# Mutational analysis of a minibinder against a Mut7-C RNAse domain-containing protein

An arginine projects from a helix of the target, a Mut7-C RNAse domain-containing protein from Flavobacteriaceae, beside an exposed strand edge. In the starting model, an 83-residue minibinder met this arginine with both side chains and backbone.

Target sequence: MASATLNRRLRKFSESLFSKYKRSNKLPSTIIGVEHHEIQAVDHSGKYPKDLCTKLETELLKIAPLGEKGIDNYVGCCCEVRASNQLILLRLSIPISDLKFTRAIRPRTGQTIKRCQNCKQVFG

Starting binder sequence: MTVRIRGDDFTIEVVDDEPTVSSTASTLDYDTIADAIVDSDYENILAFAADPSDTGSSLTVRLLLKDDDSDDYVEVEVTLELQ

Co-folded model of the target and the binder:
Amino acid sequence: MASATLNRRLRKFSESLFSKYKRSNKLPSTIIGVEHHEIQAVDHSGKYPKDLCTKLETELLKIAPLGEKGIDNYVGCCCEVRASNQLILLRLSIPISDLKFTRAIRPRTGQTIKRCQNCKQVFG
Amino acid sequence: MTVRIRGDDFTIEVVDDEPTVSSTASTLDYDTIADAIVDSDYENILAFAADPSDTGSSLTVRLLLKDDDSDDYVEVEVTLELQ
Repeated sequence: MASATLNRRLRKFSESLFSKYKRSNKLPSTIIGVEHHEIQAVDHSGKYPKDLCTKLETELLKIAPLGEKGIDNYVGCCCEVRASNQLILLRLSIPISDLKFTRAIRPRTGQTIKRCQNCKQVFG
Repeated sequence: MTVRIRGDDFTIEVVDDEPTVSSTASTLDYDTIADAIVDSDYENILAFAADPSDTGSSLTVRLLLKDDDSDDYVEVEVTLELQ
């Protein structure tokens, strides 16, 4: 279960994104937080990371090329991948299986969003 | 970009990717840094790590900061000395 501090940060991130993208279709559909011991990250769904760590890239390419349609979404574009990449770039030794996630939420509504099948394959 | 992280007894400021820190703290840990970040410019701080030194005399904080509306980021590292 993700820490209370990470959940508070995710809520603030949601509020900031909503404020910045008020009545725009630029508002990301989903955000998430991730942590491992003394490291945490937040991010939203969007383009697959430009600087993608090898660990994540290896798993994602088992599904389909980056940015192409995978099982049920575009590979590398989910918030889980983007947030995990930020965290792993700060400490490359961290196994994907050790990552602890918040619930993924929709900034527009606050609703919890189910993990897509691409990300279930990568993160469980 | 400008990011300011302030606690009761420390500050981290980043201006044009150049960090400036101050610390009068006798103790600092990850949870203290995490709480200060929640009260700061959190939309520009995507990720952070807080690592104590082997001797416990300092805390190294690394930040991944969002540079603009792109997916690019800037990594900044600072060290907070403990008194």

The arginine, Arg9, touched the binder's first helix and hydrogen-bonded to the backbone of binder residues 45 and 46. The binder's fourth strand paired with target residues Glu38 to Val42, while its fifth faced the target helix bearing Gln86 and Leu90.

All structures and effects were computed rather than measured, each effect coming from a comparison of predicted interfaces. A script chose the mutations and applied them to the baseline, the best design at that point. Mutations always refer to the binder, and their contact partners to the target.

## 1. Tyr30Ala/Ile45Glu/Phe48Tyr

Tyr30, in the first helix, lay against Glu38 and Ile39 and hydrogen-bonded to Gln40. Loop residue Ile45 bound Arg9 through its backbone, and Phe48, in the pairing strand, touched Arg9 and Gln40. With these mutations introduced, predicted affinity fell sharply. No reliable complex emerged; losing the Tyr30 ring was one plausible cause among the three.

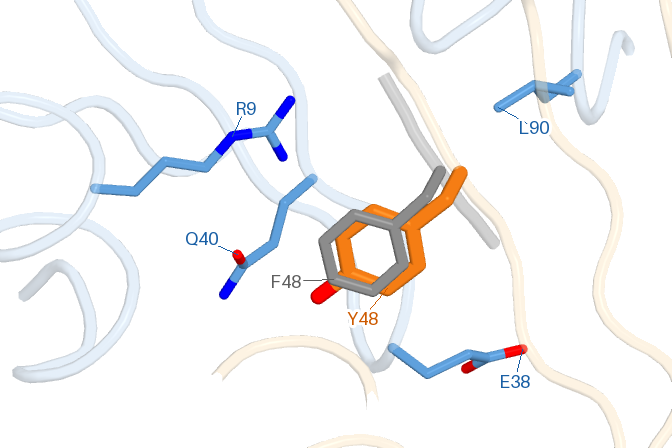
Phe48Tyr near Arg9 and Gln40, with the old side chain gray, the new one orange and target residues blue. Each close-up shows one of several predicted models, with close polar atoms joined by dashes; the text follows the consensus of the predictions, so the two can differ.

## 2. Ala47Ser

Ala47, in the pairing strand, nestled against Ala41 and Gln86. With serine in place, the binder was predicted to underperform the baseline by a wide margin. It could not be placed with confidence, suggesting that this close-fitting site had neither room nor a partner for a hydroxyl group.

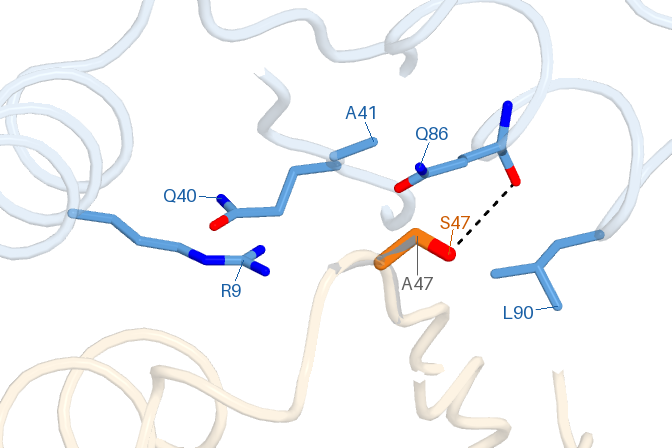
Ala47Ser near target residues Ala41, Gln86 and Leu90.

## 3. Asp31Arg/Lys66Arg

Neither Asp31, in the first helix, nor Lys66, in the fifth strand, had a steady partner. The variant behaved as an improved binder in the prediction and became the baseline. Arg31 only grazed Thr5, whereas Arg66 formed a salt bridge with Asp43 and hydrogen-bonded to His44, despite the like charge of nearby Arg82. Arginine's longer reach at position 66 was the likelier explanation, although the mutations were not separated.

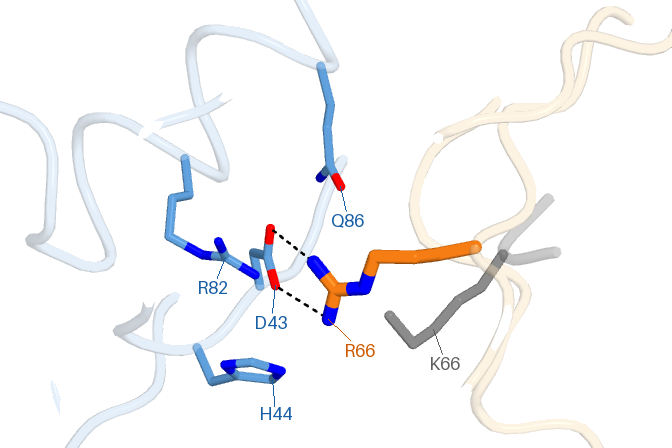
Lys66Arg near target residues Asp43, His44 and Arg82.

## 4. Leu46Gly

Leu46, in the pairing strand, bound Arg9 and Val42 through its backbone and touched Phe13 and Gln86 with its side chain. With glycine introduced, computed affinity rose, and the mutation was carried forward. The backbone bonds persisted and the Ala47 backbone gained one to Gln86, although Arg66 lost its bond to His44. Removing the side chain may have let the strand settle more closely.

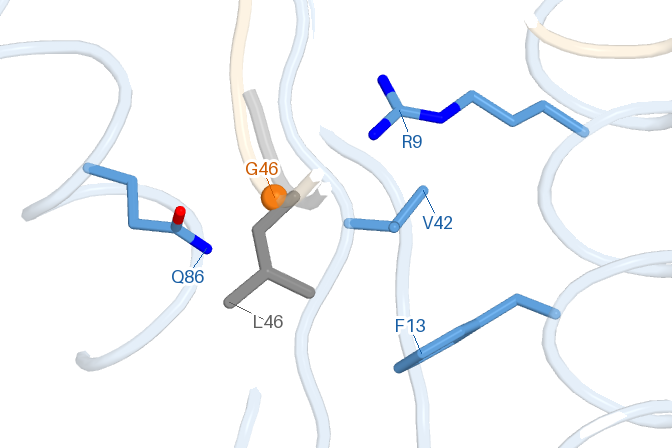
Leu46Gly among target residues Arg9, Phe13, Val42 and Gln86.

## 5. Val38Leu/Arg62Leu

Val38, in the first helix, rested against Arg8, Arg9 and Lys12. Arg62, in the fifth strand, lay along Leu90 and hydrogen-bonded to its backbone. With both leucines in place, the binder ranked far below the baseline in the prediction. Its position was uncertain. Leucine could not supply the bond to Leu90 and may have crowded the helix contact.

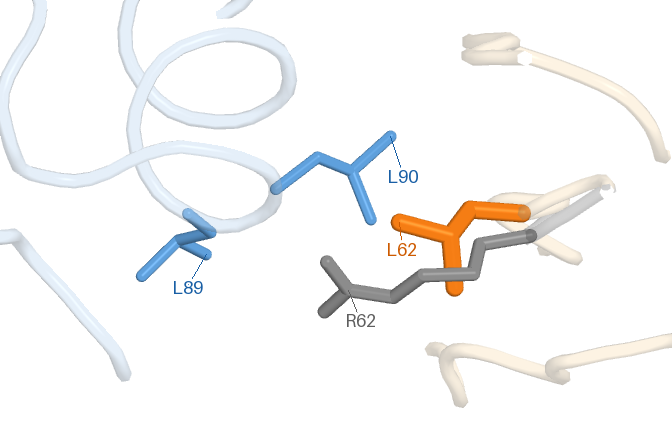
Arg62Leu beside target residues Leu89 and Leu90, overlaid on the baseline pose.

## 6. Arg31Gly

Arg31 made only glancing contact with Thr5. The variant behaved as a predicted equivalent of the baseline, which was retained. Glycine had no steady partner, so the arginine side chain appeared dispensable, consistent with Arg66 having mattered more in variant 3.

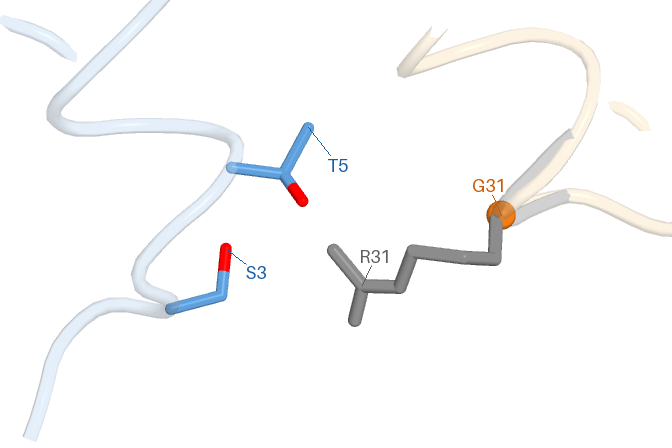
Arg31Gly near target residues Ser3 and Thr5.

## 7. Ala47Gln/Ala50Asp/Leu64Met

Ala47 fitted against Ala41 and Gln86, Ala50 paired its backbone with Glu38, and Leu64, in the fifth strand, touched Gln86 and Leu90. With these mutations introduced, modelled affinity dropped steeply. No dependable arrangement was found. Glutamine probably overfilled the site that had not accepted serine, though an aspartate near Glu38 could also have been repelled.

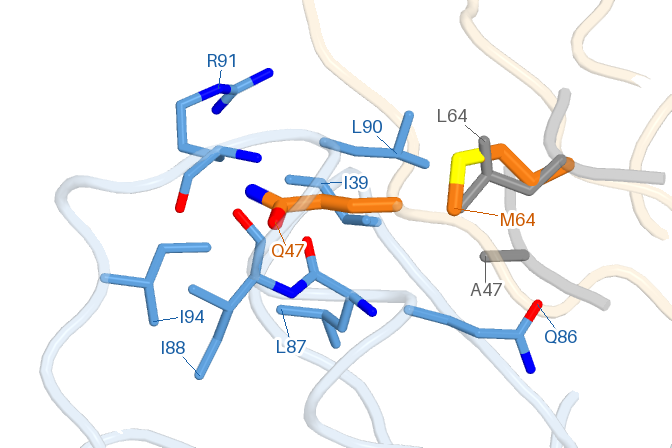
Ala47Gln and Leu64Met near target residues Gln86, Leu87 and Leu90, overlaid on the baseline pose.

## 8. Glu43Ile

Loop residue Glu43 formed a salt bridge with Lys20. With isoleucine in place, the binder roughly matched the baseline in predicted affinity and was not adopted. Ile43 touched Phe13, Ser16 and Lys20, while Val38 lost contact with Lys12. Nonpolar contact apparently made up for the lost charge pair.

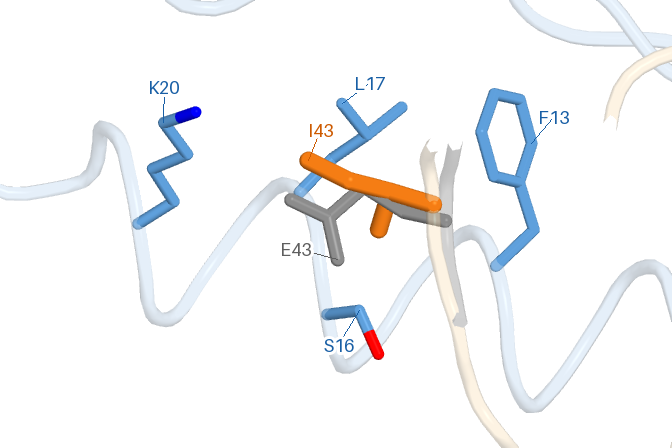
Glu43Ile beside target residues Phe13, Ser16, Leu17 and Lys20.

## 9. Ala47Ile/Arg62Leu

Ala47 adjoined Ala41 and Gln86, and Arg62 bonded to the Leu90 backbone. The variant behaved as a severely compromised binder in the prediction. It had no well-defined placement. Isoleucine was probably too bulky for position 47, but Arg62Leu had also been present in variant 5, so either could have been responsible.

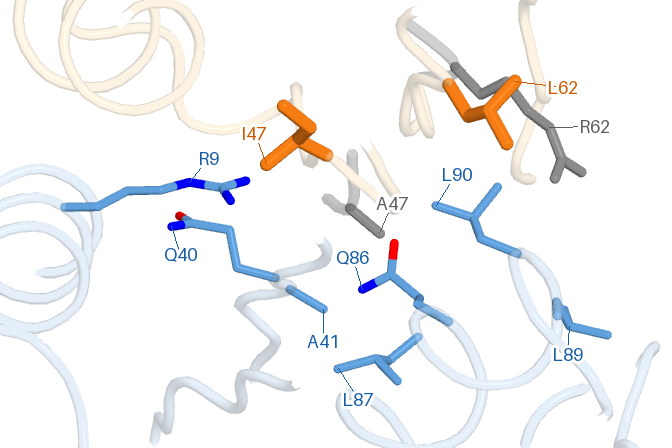
Ala47Ile and Arg62Leu near target residues Ala41, Gln86 and Leu90, overlaid on the baseline pose.

## 10. Tyr30Asn/Phe48Thr/Asp68Glu

Tyr30 covered Glu38 to Gln40 and hydrogen-bonded to Glu35 and Gln40. Phe48 lay against Gln40, and loop residue Asp68 paired with Lys20. With these mutations introduced, predicted affinity fell greatly. Asn30 reached only Glu38, Thr48 bonded to Arg9, and Glu68 kept the salt bridge. The backbone pairing of Gly46 with Val42 and of Ala50 with Glu38 disappeared, suggesting that the aromatic rings had helped seat the strand.

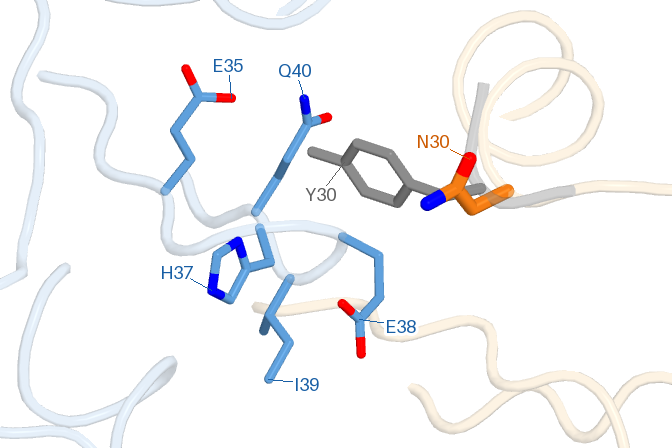
Tyr30Asn near target residues Glu35, Glu38, Ile39 and Gln40.

## 11. Ala49Phe/Leu64Arg

Ala49, in the pairing strand, touched Ile39, and Leu64 met Gln86 and Leu90. With both mutations in place, the binder was predicted to fall far short of the baseline. The complex could not be modelled convincingly. A large ring may have obstructed pairing, or a charge may have suited the Leu90 surface poorly.

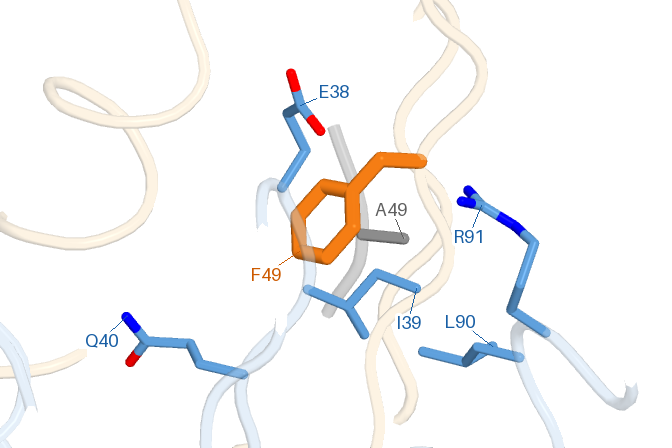
Ala49Phe near target residues Ile39, Leu90 and Arg91, overlaid on the baseline pose.

## 12. Ala34Val/Asp72Gly/Tyr73Glu

Ala34, in the first helix, brushed Thr5 and Gln40. In the sixth strand, Asp72 just reached Lys50 and Tyr73 leaned on Gln86. The variant behaved as a much weaker binder in the computation. Val34 contacted Thr5, Gly72 had no partner, and Glu73 left Gln86 and lay near a like charge. Contacts of Tyr30 with Ile39, Ile37 with Arg9 and the Ala47 backbone with Gln86 were lost, a disturbance not traceable to one mutation.

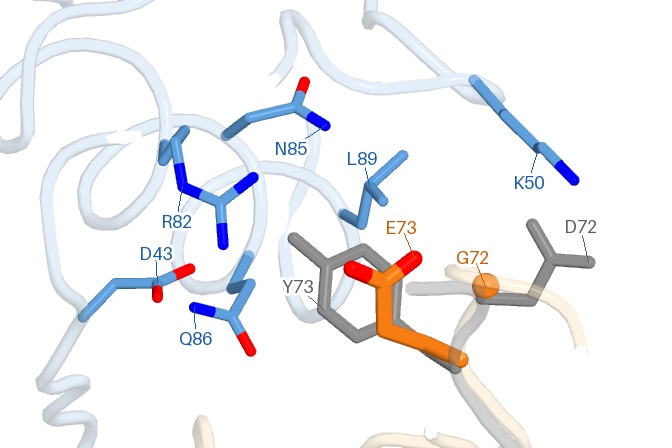
Tyr73Glu and Asp72Gly near target residues Lys50, Arg82 and Gln86.

## 13. Glu43Ile/Ala49Ser

Glu43 paired with Lys20, and Ala49 sat against Ile39. With both mutations introduced, predicted affinity held about steady, and the baseline stood. Ile43 met Phe13, Ser16 and Leu17, while Ser49 kept the Ile39 contact. Since Glu43Ile alone had been neutral, position 49 seemed to accept a small polar group.

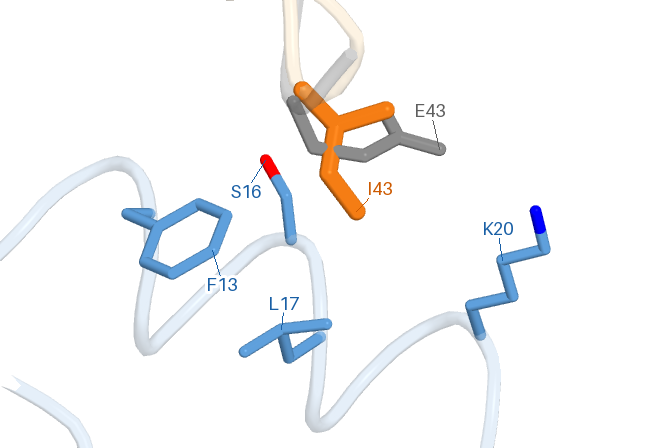
Glu43Ile near target residues Phe13, Ser16 and Leu17.

## 14. Asp41Tyr/Phe48Asn/Asp68Glu

Loop residue Asp41 had no steady partner, Phe48 lay against Gln40, and Asp68 paired with Lys20. With these mutations in place, the binder greatly underperformed the baseline in the prediction. No trustworthy pose resulted. As in variant 10, loss of the Phe48 ring was a candidate cause, but both variants also carried Asp68Glu.

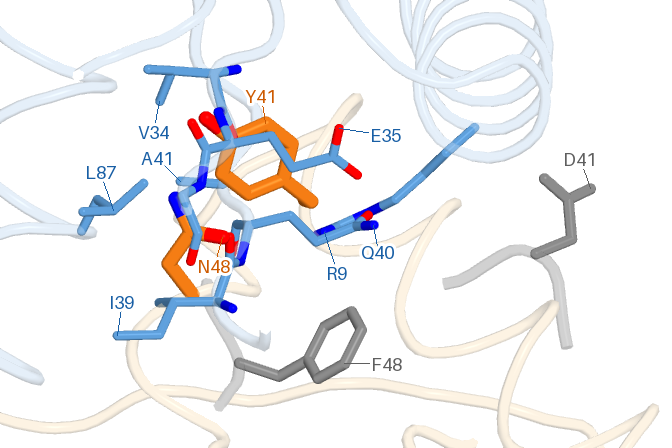
Phe48Asn and Asp41Tyr with target residues Arg9, Ile39 and Gln40, overlaid on the baseline pose.

## 15. Asp41Gly/Glu43Ile/Tyr73Leu

Asp41 lacked a partner, Glu43 bridged to Lys20, and Tyr73 touched Gln86. The variant behaved as a stronger predicted binder, and all three mutations entered the baseline. The Gly41 backbone hydrogen-bonded to Ser16, Ile43 spread across Phe13, Ser16, Leu17, Lys20 and Tyr21, and Leu73 kept the Gln86 contact. Because Glu43Ile alone had been neutral, glycine may have let the loop seat the isoleucine more fully, though Leu73 could also have contributed.

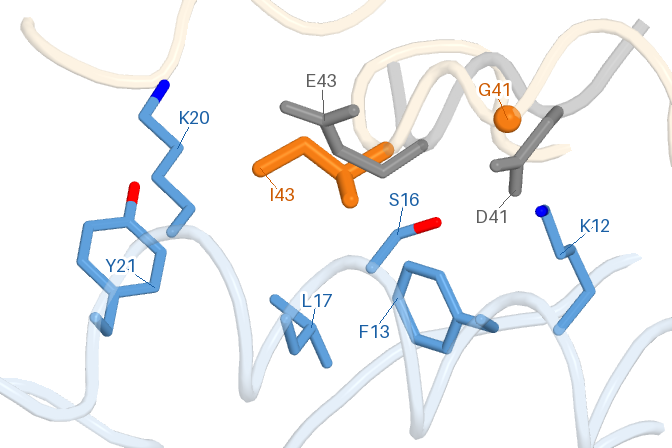
Glu43Ile and Asp41Gly beside target residues Phe13, Ser16, Leu17, Lys20 and Tyr21.

## 16. Gly46Glu/Phe48Tyr/Glu75Ser

Gly46 bound Arg9 and Val42 through its backbone, Phe48 touched Gln40, and Glu75, in the sixth strand, skimmed Leu90. With these mutations introduced, computed affinity fell markedly. Glu46 kept its backbone bonds but approached the like charge of Asp43, Tyr48 gained a hydrogen bond to Gln40, and Ser75 had no partner. Tyr30 lost Ile39 and Ile37 lost Arg9. Repulsion or crowding at position 46 may have outweighed the new bond.

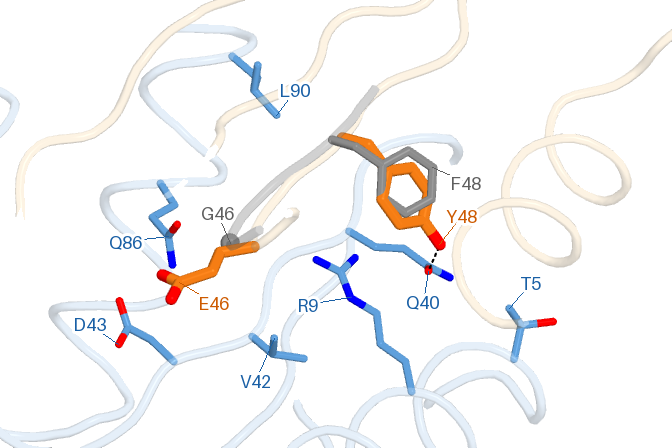
Gly46Glu and Phe48Tyr near target residues Arg9, Gln40, Val42 and Asp43.

## 17. Arg31Trp/Asp68Glu

Arg31 now lay near the like-charged Arg8, and Asp68 paired with Lys20. With both mutations in place, the binder was predicted to trail the baseline considerably. The pose shifted, neither new residue had a steady partner, and contacts of Tyr30 with Ile39, Ile37 with Arg9 and Gly41 with Ser16 were lost. The contacts did not reveal which mutation caused the movement.

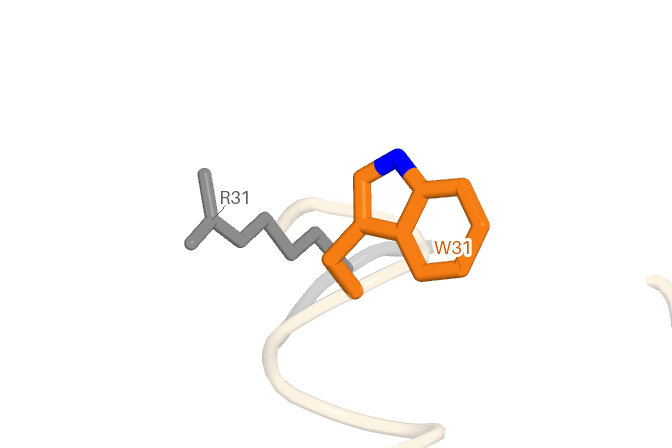
Arg31Trp, with the old binder overlaid on the new pose and no target residue close enough to draw.

## 18. Arg66His

Arg66 formed a salt bridge with Asp43, close to Arg82. The variant behaved as a heavily compromised binder in the prediction. Its placement was unresolved. Histidine, shorter and mostly neutral, probably could not hold Asp43, although this was an incomplete explanation, since the starting design had docked without that bridge.

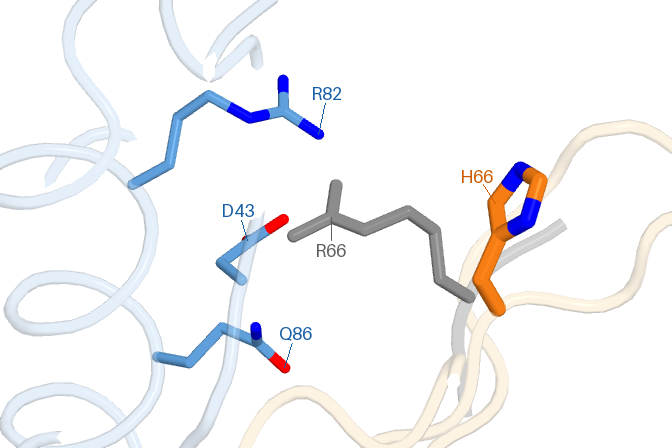
Arg66His near target residues Asp43, Arg82 and Gln86, overlaid on the baseline pose.

## 19. Arg31Tyr/Leu64Phe/Arg66Gln

Arg31 neighboured Arg8, Leu64 touched Gln86 and Leu90, and Arg66 paired with Asp43. With these mutations introduced, predicted affinity fell far below the baseline. No credible complex formed in the model. Losing Arg66 could have sufficed, given variant 18, and either new ring might have added crowding.

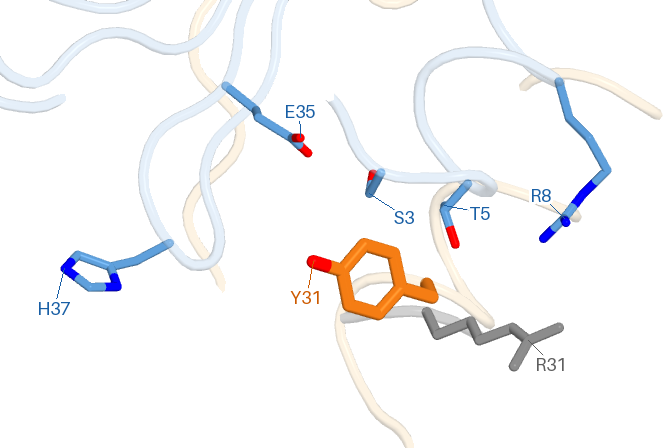
Arg31Tyr near target residues Thr5, Arg8 and Glu35, overlaid on the baseline pose.

## What the predictions favored

The best design was variant 15, carrying Asp31Arg/Asp41Gly/Glu43Ile/Leu46Gly/Lys66Arg/Tyr73Leu. Its interface was confidently modelled, and it was predicted to bind far better than the starting design.

Final binder sequence: MTVRIRGDDFTIEVVDDEPTVSSTASTLDYRTIADAIVDSGYINIGAFAADPSDTGSSLTVRLLLRDDDSDDLVEVEVTLELQ

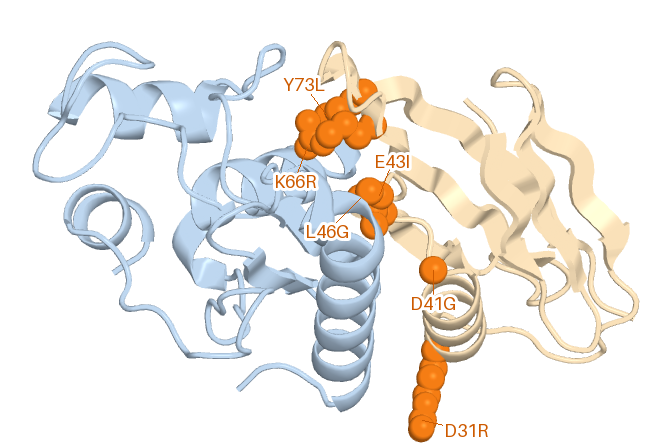
The final complex, with the target pale blue, the binder pale orange and side chains that differ from the start as orange spheres.

The predictions favored a binder strand paired closely with target residues Glu38 to Val42, with backbone bonds to Arg9. This strand fared best with glycine at 46, alanine at 47, and alanine or serine at 49. Around it, the models favored arginine at 66 facing the target's Asp43, and isoleucine at 43 against the Phe13 helix when accompanied by Gly41 and Leu73.

Binder residues Tyr30, Phe48, Arg62, Leu64 and Asp68 also appeared worth keeping, providing aromatic cover for Gln40, a hydrogen bond and nonpolar contact at Leu90, and a salt bridge to Lys20, although none was changed alone. The predictions argued most directly against serine at 47 and histidine at 66. Evidence from combined mutations also disfavored bulk at 47 or 49, an acid at 46, and aromatic rings at the otherwise dispensable position 31.